Side-chain changes in a minibinder against a TetR family regulator

The target was a TetR family transcriptional regulator from Actinomycetes, with the sequence: MGQAGRGPRGERGAQADRILTAARKSFAERGYNGTSLRSVAQAADVDPTLVNYYFSNKAGLLKAALEPPAAFGERIAEAAEVPLEERGRAFVEAALRMWDDPATAEVLRSIILAASHEPFAMERLRSVFSAVVLRIVSASLARDEAEVRANLVSTQIVGLAMTRYVWAIEPLADIPSEQVVRLIAPTVQHYLTGALGGDISENA

The starting minibinder had the sequence: SALLDKVFEEFLEEEGEALQKQNVFYKFVIEELKKAKAEGDEDKYKALQKELIKALIEDLESLPKYAAKIEKLKKAFAAS

Structure prediction before any mutation:
Amino acid sequence: MGQAGRGPRGERGAQADRILTAARKSFAERGYNGTSLRSVAQAADVDPTLVNYYFSNKAGLLKAALEPPAAFGERIAEAAEVPLEERGRAFVEAALRMWDDPATAEVLRSIILAASHEPFAMERLRSVFSAVVLRIVSASLARDEAEVRANLVSTQIVGLAMTRYVWAIEPLADIPSEQVVRLIAPTVQHYLTGALGGDISENA
Amino acid sequence: SALLDKVFEEFLEEEGEALQKQNVFYKFVIEELKKAKAEGDEDKYKALQKELIKALIEDLESLPKYAAKIEKLKKAFAAS
């Protein structure tokens, strides 16, 4: 069982980070089937036994590689603590900050590319997204329809990421981020606090 | 229910700190539970409690370290 606080203790956290970085690149470039634990260890400059130690097997490594760094979840949680009437803007700003940072964006792109190679990898990405991002947004609302509202918020954030950053569709890709926030935030806010059309939870 | 609240609070006392260190969602929701309790906001507390219980079942039920504690929590939740 892993120990809490491994990140700040130095070498152990650094080795796991090097392995994950190498793994994301390999999965993004070659897919799950084209990646081996030995090749990841070589690229990370670590003993292959450490990859097994940290991640158990290739499936475990993939699951870890598809998880965003903890800082991503922390940024979502910080936005979730903003007063509710301003939270739509806070979520959009947090997303754009992550995508506007080149190093963070590269990690996010690598995760998307890694998942795109096989249906089971996409299913794992969906599971990770649900377990962290959607759960935080839903819990932050503490109200009726919180889960569907979190899903609706994610349609805007994921759609924005895909159109503006991954596909880079103009003119959206060229609009300054602060203006994009103003354009998108009202819609995200509506999904957080507004009246939704119809009764989504009628089964009972 | 009073039983669910008691079982739930015991679980948090025993496992809460460790869970917060391992997962940002648990950190967020446990902090919000504390705020809701301190503010006397029962509706918010119950909503957060439900969210956390669902996550604990999904994440920990199959892990030997937690299985017995999760089963106790599930029984209390179902009885409420």
């Amino acid at each position: 069982m892993g120990q809490a606080g491994r990140g700040p203790r130095g070498e152990r956290g650094a080795q796991a980070d090097r392995i994950l970085t190498a793994a994301r690149k390999s999965f993004a470039e070659r897919g799950y089937n084209g990646t081996s634990l030995r090749s990841v260890a070589q690229a990370a400059d670590v003993d292959p036994t450490l990859v097994n130690y940290y991640f158990s097997n290739k499936a475990g490594l993939l699951k870890a590689a598809l998880e965003p760094p903890a800082a991503f979840g922390e940024r979502i949680a910080e936005a979730a603590e903003v007063p509710l009437e301003e939270r739509g803007r806070a979520f959009v700003e947090a997303a754009l900050r992550m995508w506007d940072d080149p190093a963070t964006a590269e990690v996010l792109r690598s995760i998307i590319l890694a998942a795109s190679h096989e249906p089971f990898a996409m299913e794992r990405l969906r599971s990770v997204f649900s377990a962290v991002v959607l759960r935080i947004v839903s819990a932050s609302l503490a109200r009726d329809e919180a889960e569907v509202r979190a899903n609706l918020v994610s349609t805007q954030i994921v759609g924005l990421a895909m159109t503006r950053y991954v596909w880079a569709i103009e003119p959206l890709a060229d609009i300054p981020s602060e203006q994009v926030v103003r354009l998108i935030a009202p819609t995200v806010q509506h999904y957080l606090t507004g009246a939704l059309g119809g009764d989504i939870s009628e089964n009972a | 229910s009073a039983l669910l609240d008691k079982v739930f609070e015991e679980f948090l006392e025993e496992e809460g700190e460790a869970l917060q260190k391992q997962n940002v969602f648990y950190k967020f929701v446990i902090e919000e539970l504390k705020k809701a309790k301190a503010e006397g906001d029962e509706d918010k507390y119950k909503a957060l409690q439900k969210e956390l219980i669902k996550a604990l079942i999904e994440d920990l039920e199959s892990l030997p370290k937690y299985a017995a504690k999760i089963e106790k929590l599930k029984k209390a939740f179902a009885a409420s």

All structures and effects on binding described here were computed rather than measured.

The first mutant changed binder phenylalanine 25 to leucine and alanine 47 to aspartate. Phe25, in helix 2, lay against the target's Arg135 and Ile136, while Ala47, in helix 3, met the target's loop residue Ala142. The pair was predicted to be strongly deleterious. No reliable complex emerged, perhaps because leucine covered less surface or aspartate brought charge to a nonpolar contact.

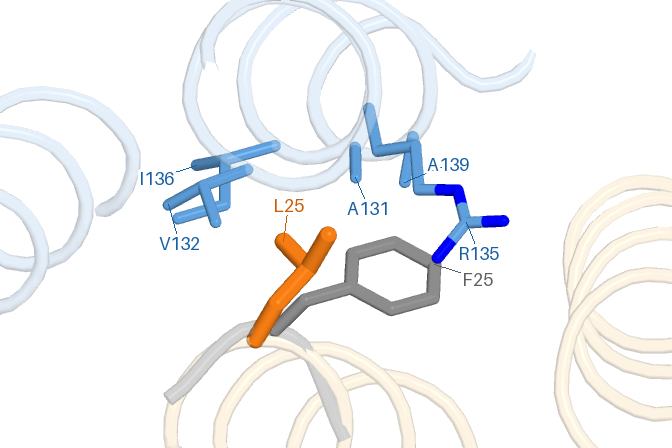
Phenylalanine 25 to leucine, overlaid on the starting pose, with the old side chain gray, the new orange, and target residues, including Arg135 and Ile136, blue. Each close-up shows one of several predicted models, with close polar atoms joined by dashes; the text goes by what most predictions agree on, which may be fewer bonds.

In binder helix 3, lysine 54 to glutamate was combined with aspartate 59 to glutamate. The original residues formed salt bridges with target Glu147 and Arg135, respectively. By the score, this mutant was far inferior to the start. Its placement was uncertain, but Glu54 may have repelled target Glu147, and the longer Glu59 may have fitted its bridge poorly.

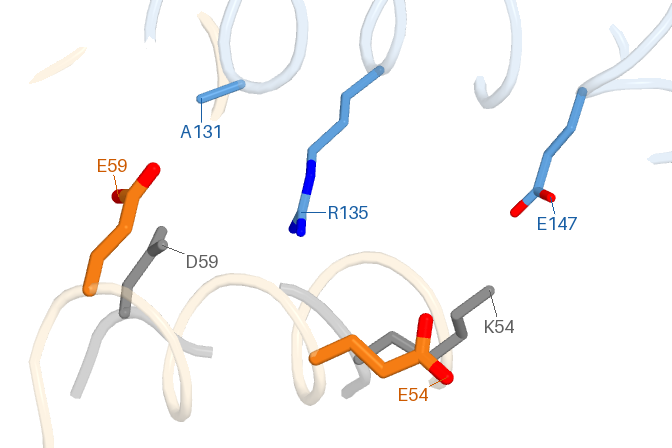
Lysine 54 and aspartate 59, each changed to glutamate, with target Arg135 and Glu147.

Phenylalanine 25 to leucine was next paired with glutamate 31 to aspartate, which shortened a helix 2 acid near the target's Glu81. The predicted effect was strongly deleterious, and no dependable pose was found. Both Leu25 mutants had fared badly, suggesting a need for the aromatic ring against target Arg135 and Ile136, although neither isolated that change.

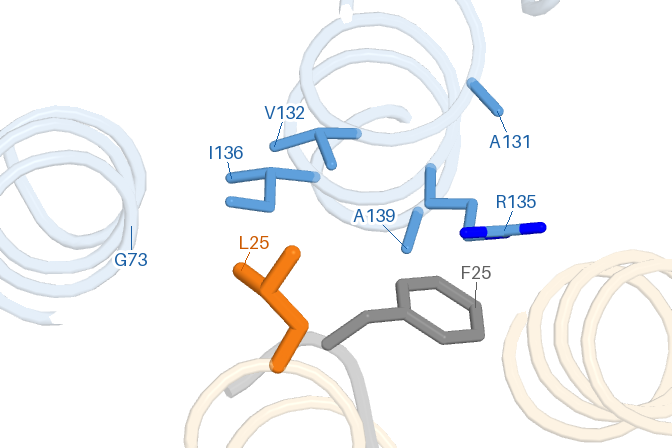
Phenylalanine 25 to leucine, with target Val132, Arg135 and Ile136.

Another mutant changed lysine 44 to tyrosine and glutamate 51 to lysine, both in helix 3. Lys44 only grazed target Ala142, whereas Glu51 hydrogen-bonded to target Ser138, touched Ala139 and sat near the like charge of Glu147. The mutant was inferior to the start by the score. Lysine might have been expected to complement Glu147, and without a trustworthy pose the loss went unexplained.

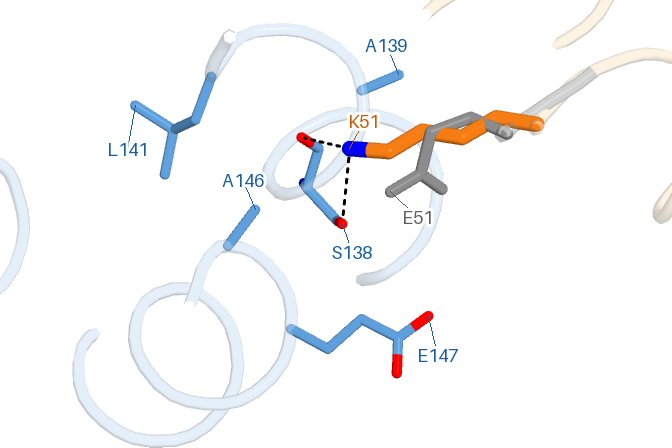
Glutamate 51 to lysine, with target Ser138, Ala139 and Glu147.

Phenylalanine 28 to valine was tried with glutamate 51 to leucine. From helix 2, Phe28 spanned target Ala77, Ala80, Glu81, Ile136, Ala139 and Ser140, while Glu51 supplied the hydrogen bond to target Ser138. Together the changes were predicted to be highly deleterious. The binder could not be placed with confidence; valine was probably too small to replace the ring, and leucine's side chain could not form hydrogen bonds.

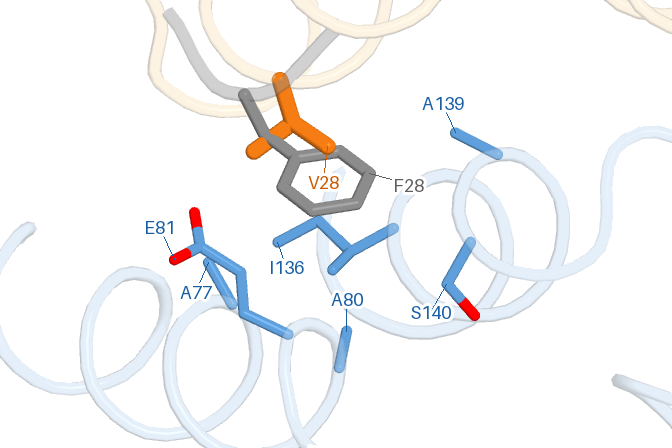
Phenylalanine 28 to valine, with target Ala77, Ala80, Ile136 and Ala139.

The changes lysine 54 to alanine and alanine 55 to glutamate involved helix 3 neighbours, the former bridging to target Glu147 and the latter resting on target Arg135. The score placed this mutant far below the start. No firm pose resulted. Alanine could not sustain the bridge, and glutamate, despite a charge suited to arginine, may have been too bulky.

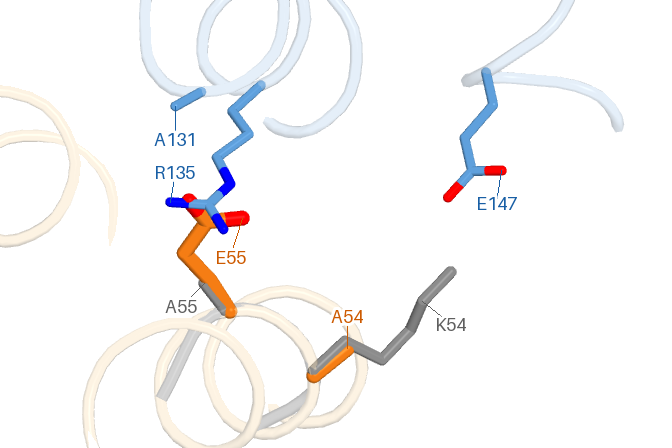
Lysine 54 to alanine and alanine 55 to glutamate, overlaid on the starting pose, with target Arg135 and Glu147.

Alanine 38 to glutamate, at a helix 2 site without lasting target contact, accompanied glutamate 51 to glutamine, beside target Ser138, Ala139 and Glu147. This combination was predicted to be neutral, and the start remained the best design so far. Gln51 kept the hydrogen bond to Ser138 and added one to the Ala139 backbone, while Glu38 stayed uninvolved. Position 51 apparently did not need a negative charge.

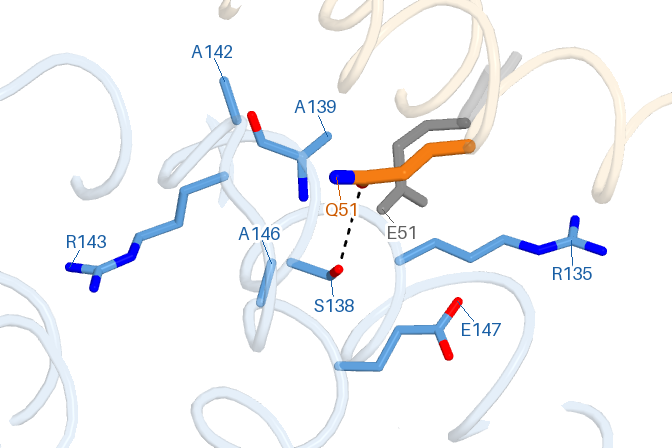
Glutamate 51 to glutamine, with target Ser138, Ala139 and Glu147.

The next mutant carried phenylalanine 28 to arginine and alanine 55 to glutamate, replacing the ring between target Ala77 and Ile136 and the methyl group against target Arg135. It was far inferior by the score and gave no credible complex. Placing a charge in the largely nonpolar site around Phe28 was plausibly costly, though crowding at position 55 could also have been responsible.

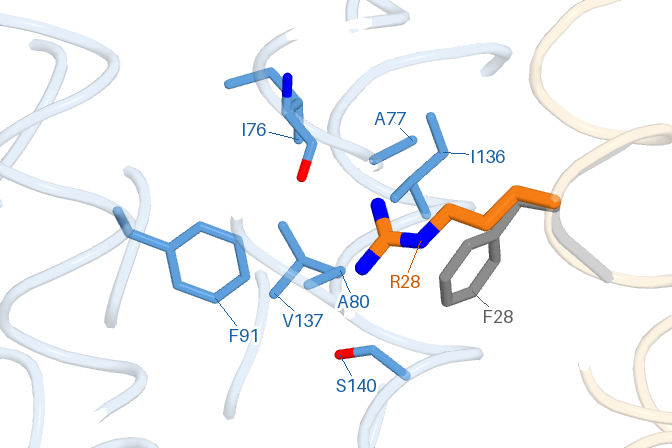
Phenylalanine 28 to arginine, overlaid on the starting pose, with target Ala77, Ala80 and Ile136.

Aspartate 59 to alanine was then combined with lysine 65 to glutamate. Asp59 paired with target Arg135, whereas Lys65, in helix 4, had no persistent partner on the target. A strongly deleterious effect was predicted. The binding mode was unresolved, and loss of the salt bridge seemed the likelier cause, although the charge reversal could not be excluded.

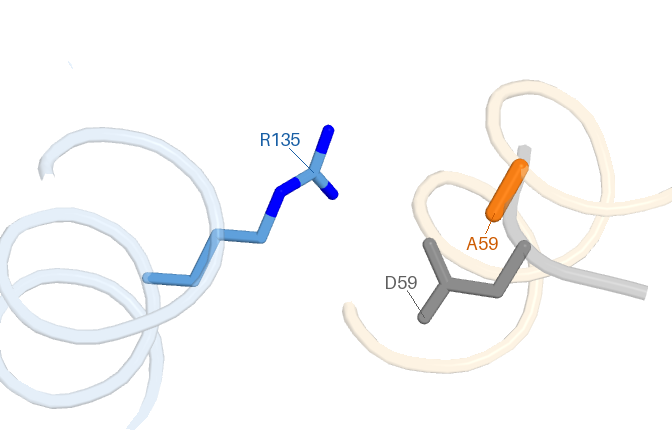
Aspartate 59 to alanine, with target Arg135.

Within helix 2, valine 24 to lysine was paired with glutamate 39 to asparagine. Val24 sat against target Gly73 and Glu74, and Glu39 made no regular target contact. This mutant was far inferior to the start by the score. It lacked a reliable pose, but the shallow helical surface at Gly73 probably suited compact valine better than long, charged lysine.

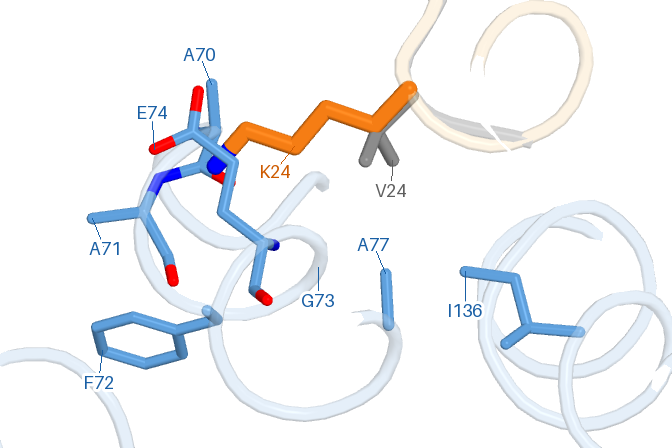
Valine 24 to lysine, overlaid on the starting pose, with target Gly73 and Glu74.

Alanine 47 to isoleucine, facing target Ala142, was tested with glutamate 51 to glutamine, facing target Ser138, Ala139 and Glu147. The pair was predicted to be beneficial, and the mutant became the best design so far. Ile47 reached both Ala142 and Arg143 in the target loop, while Gln51 held the Ser138 hydrogen bond without placing a negative charge near Glu147. Since Gln51 had appeared in a neutral mutant, the added packing of isoleucine was a likely contributor, though it was never tested alone.

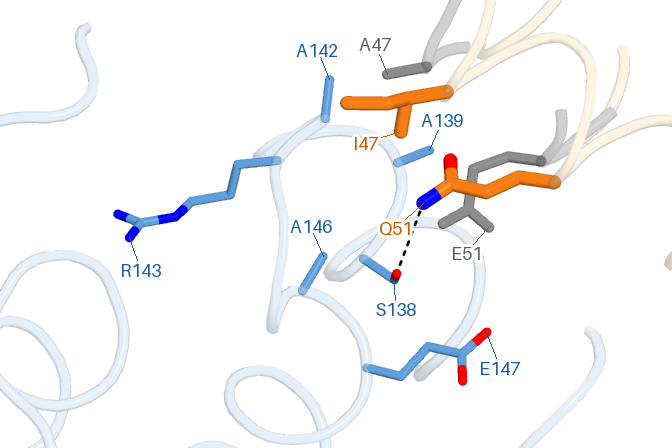
Alanine 47 to isoleucine and glutamate 51 to glutamine, with target Ser138, Ala142 and Arg143.

On this background, valine 24 to asparagine and glutamine 51 to alanine replaced the residue touching target Gly73 and Glu74 and the one bonded to target Ser138. The result was far inferior by the score. The binder shifted: Asn24 touched only Gly73, Ala51 made no stable contact, and binder Lys44 and Ile47 lost target Ala142 and Arg143, respectively. Binder Asn23 now met target Val132, and binder Lys35 bridged to target Glu81, which was no longer near binder Glu31. These gains apparently could not offset weaker anchoring on both helices.

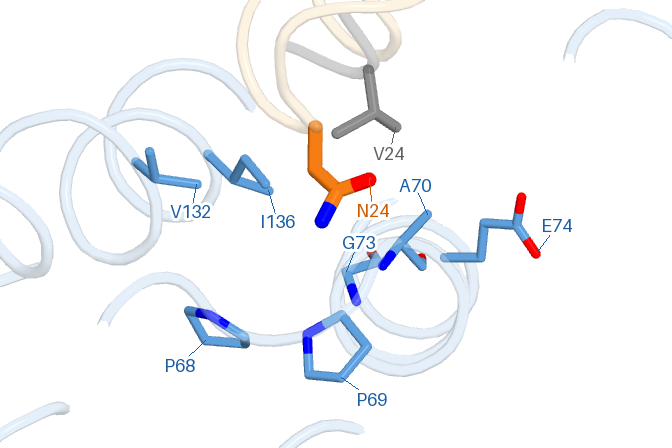
Valine 24 to asparagine, with target Gly73, Glu74 and Val132.

Valine 24 to glutamine, at the same contact with target Gly73 and Glu74, came with leucine 48 to alanine in helix 3, where Leu48 covered target Ala139 and Ala142. Relative to the best design so far, the changes were predicted to be severely deleterious. No convincing pose remained. Every polar replacement of Val24 had fared poorly, consistent with a nonpolar preference, but truncating Leu48 may have mattered as much.

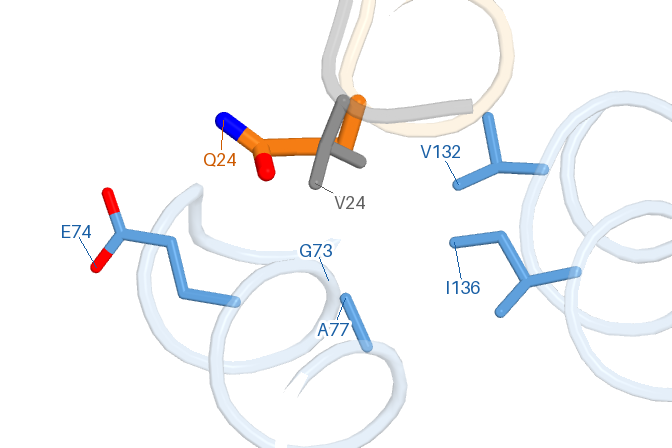
Valine 24 to glutamine, with target Gly73, Glu74 and Ile136.

A further mutant changed valine 29 to isoleucine and glutamate 31 to lysine in helix 2. Val29 had no consistent target contact, and Glu31 lay near the similarly charged target Glu81. The mutant was superior by the score, and both changes were carried forward. Ile29 reached target Ala139, and Lys31 formed a salt bridge with Glu81. Extra packing, the exchange of repulsion for attraction, or both could have accounted for the gain.

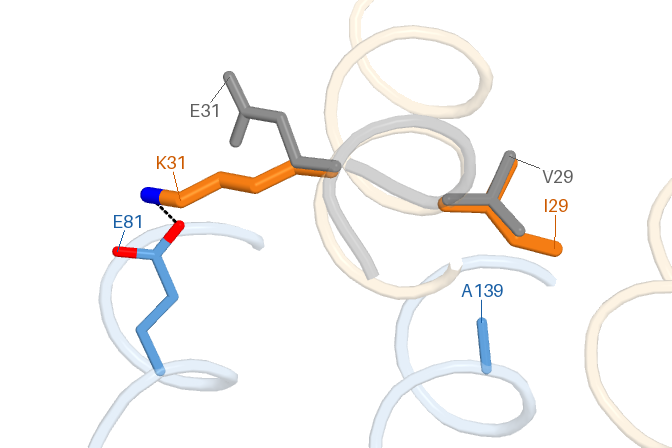
Valine 29 to isoleucine and glutamate 31 to lysine, with target Glu81 and Ala139.

Glutamate 32 to glutamine in helix 2 and leucine 52 to methionine in helix 3 altered residues without sustained target contact in the best design so far. They were predicted to be beneficial and were kept. Gln32 merely brushed target Glu81 and Met52 stayed off the interface, but binder Phe28 and Lys31 gained packing against Glu81. Removing a nearby negative charge may have let Glu81 settle against the binder; the contacts revealed no role for methionine.

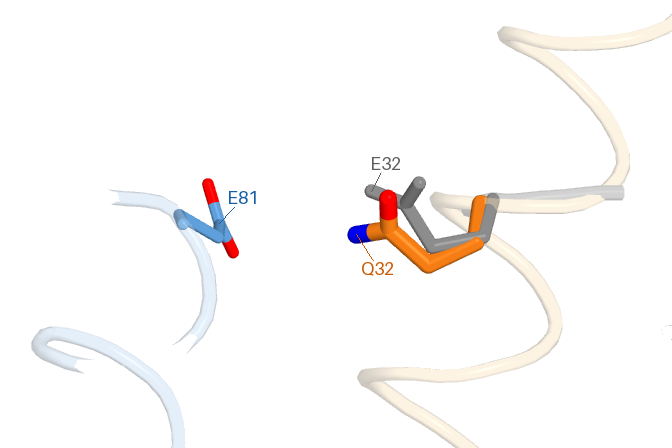
Glutamate 32 to glutamine, with target Glu81.

The best design overall, far superior to the start by the score and with a confidently predicted interface, carried Ile29, Lys31, Gln32, Ile47, Gln51 and Met52: SALLDKVFEEFLEEEGEALQKQNVFYKFIIKQLKKAKAEGDEDKYKILQKQMIKALIEDLESLPKYAAKIEKLKKAFAAS

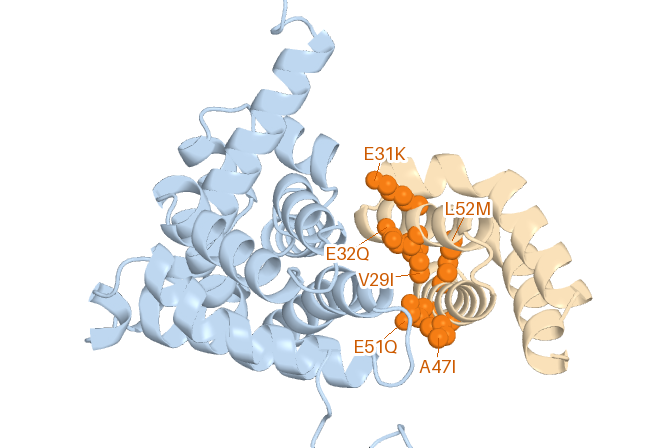
The final complex, with the target pale blue, the binder pale orange and side chains differing from the start as orange spheres.

Taken together, the predictions favored a nonpolar face on binder helix 2: compact Val24 against target Gly73, aromatic Phe25 and Phe28 around target Ile136, and Ile29 on target Ala139. On helix 3 they favored sizeable aliphatic residues at 47 and 48 against the target's Ala142 loop, a neutral hydrogen-bonding residue at 51 for target Ser138, and a small one at 55. Complementary charges completed the modelled interface, with binder Lys31 opposite target Glu81, Lys54 opposite target Glu147, and Glu58 and Asp59 opposite target Arg135.

Because changes came in pairs, these individual preferences remained inferences. Within that limit, the predictions argued against shrinking the binder's aromatic residues or Leu48, putting polar side chains at 24 or charges at 28, 47 or 55, disturbing the helix 3 salt bridges, and leaving acidic residues near the target's Glu81.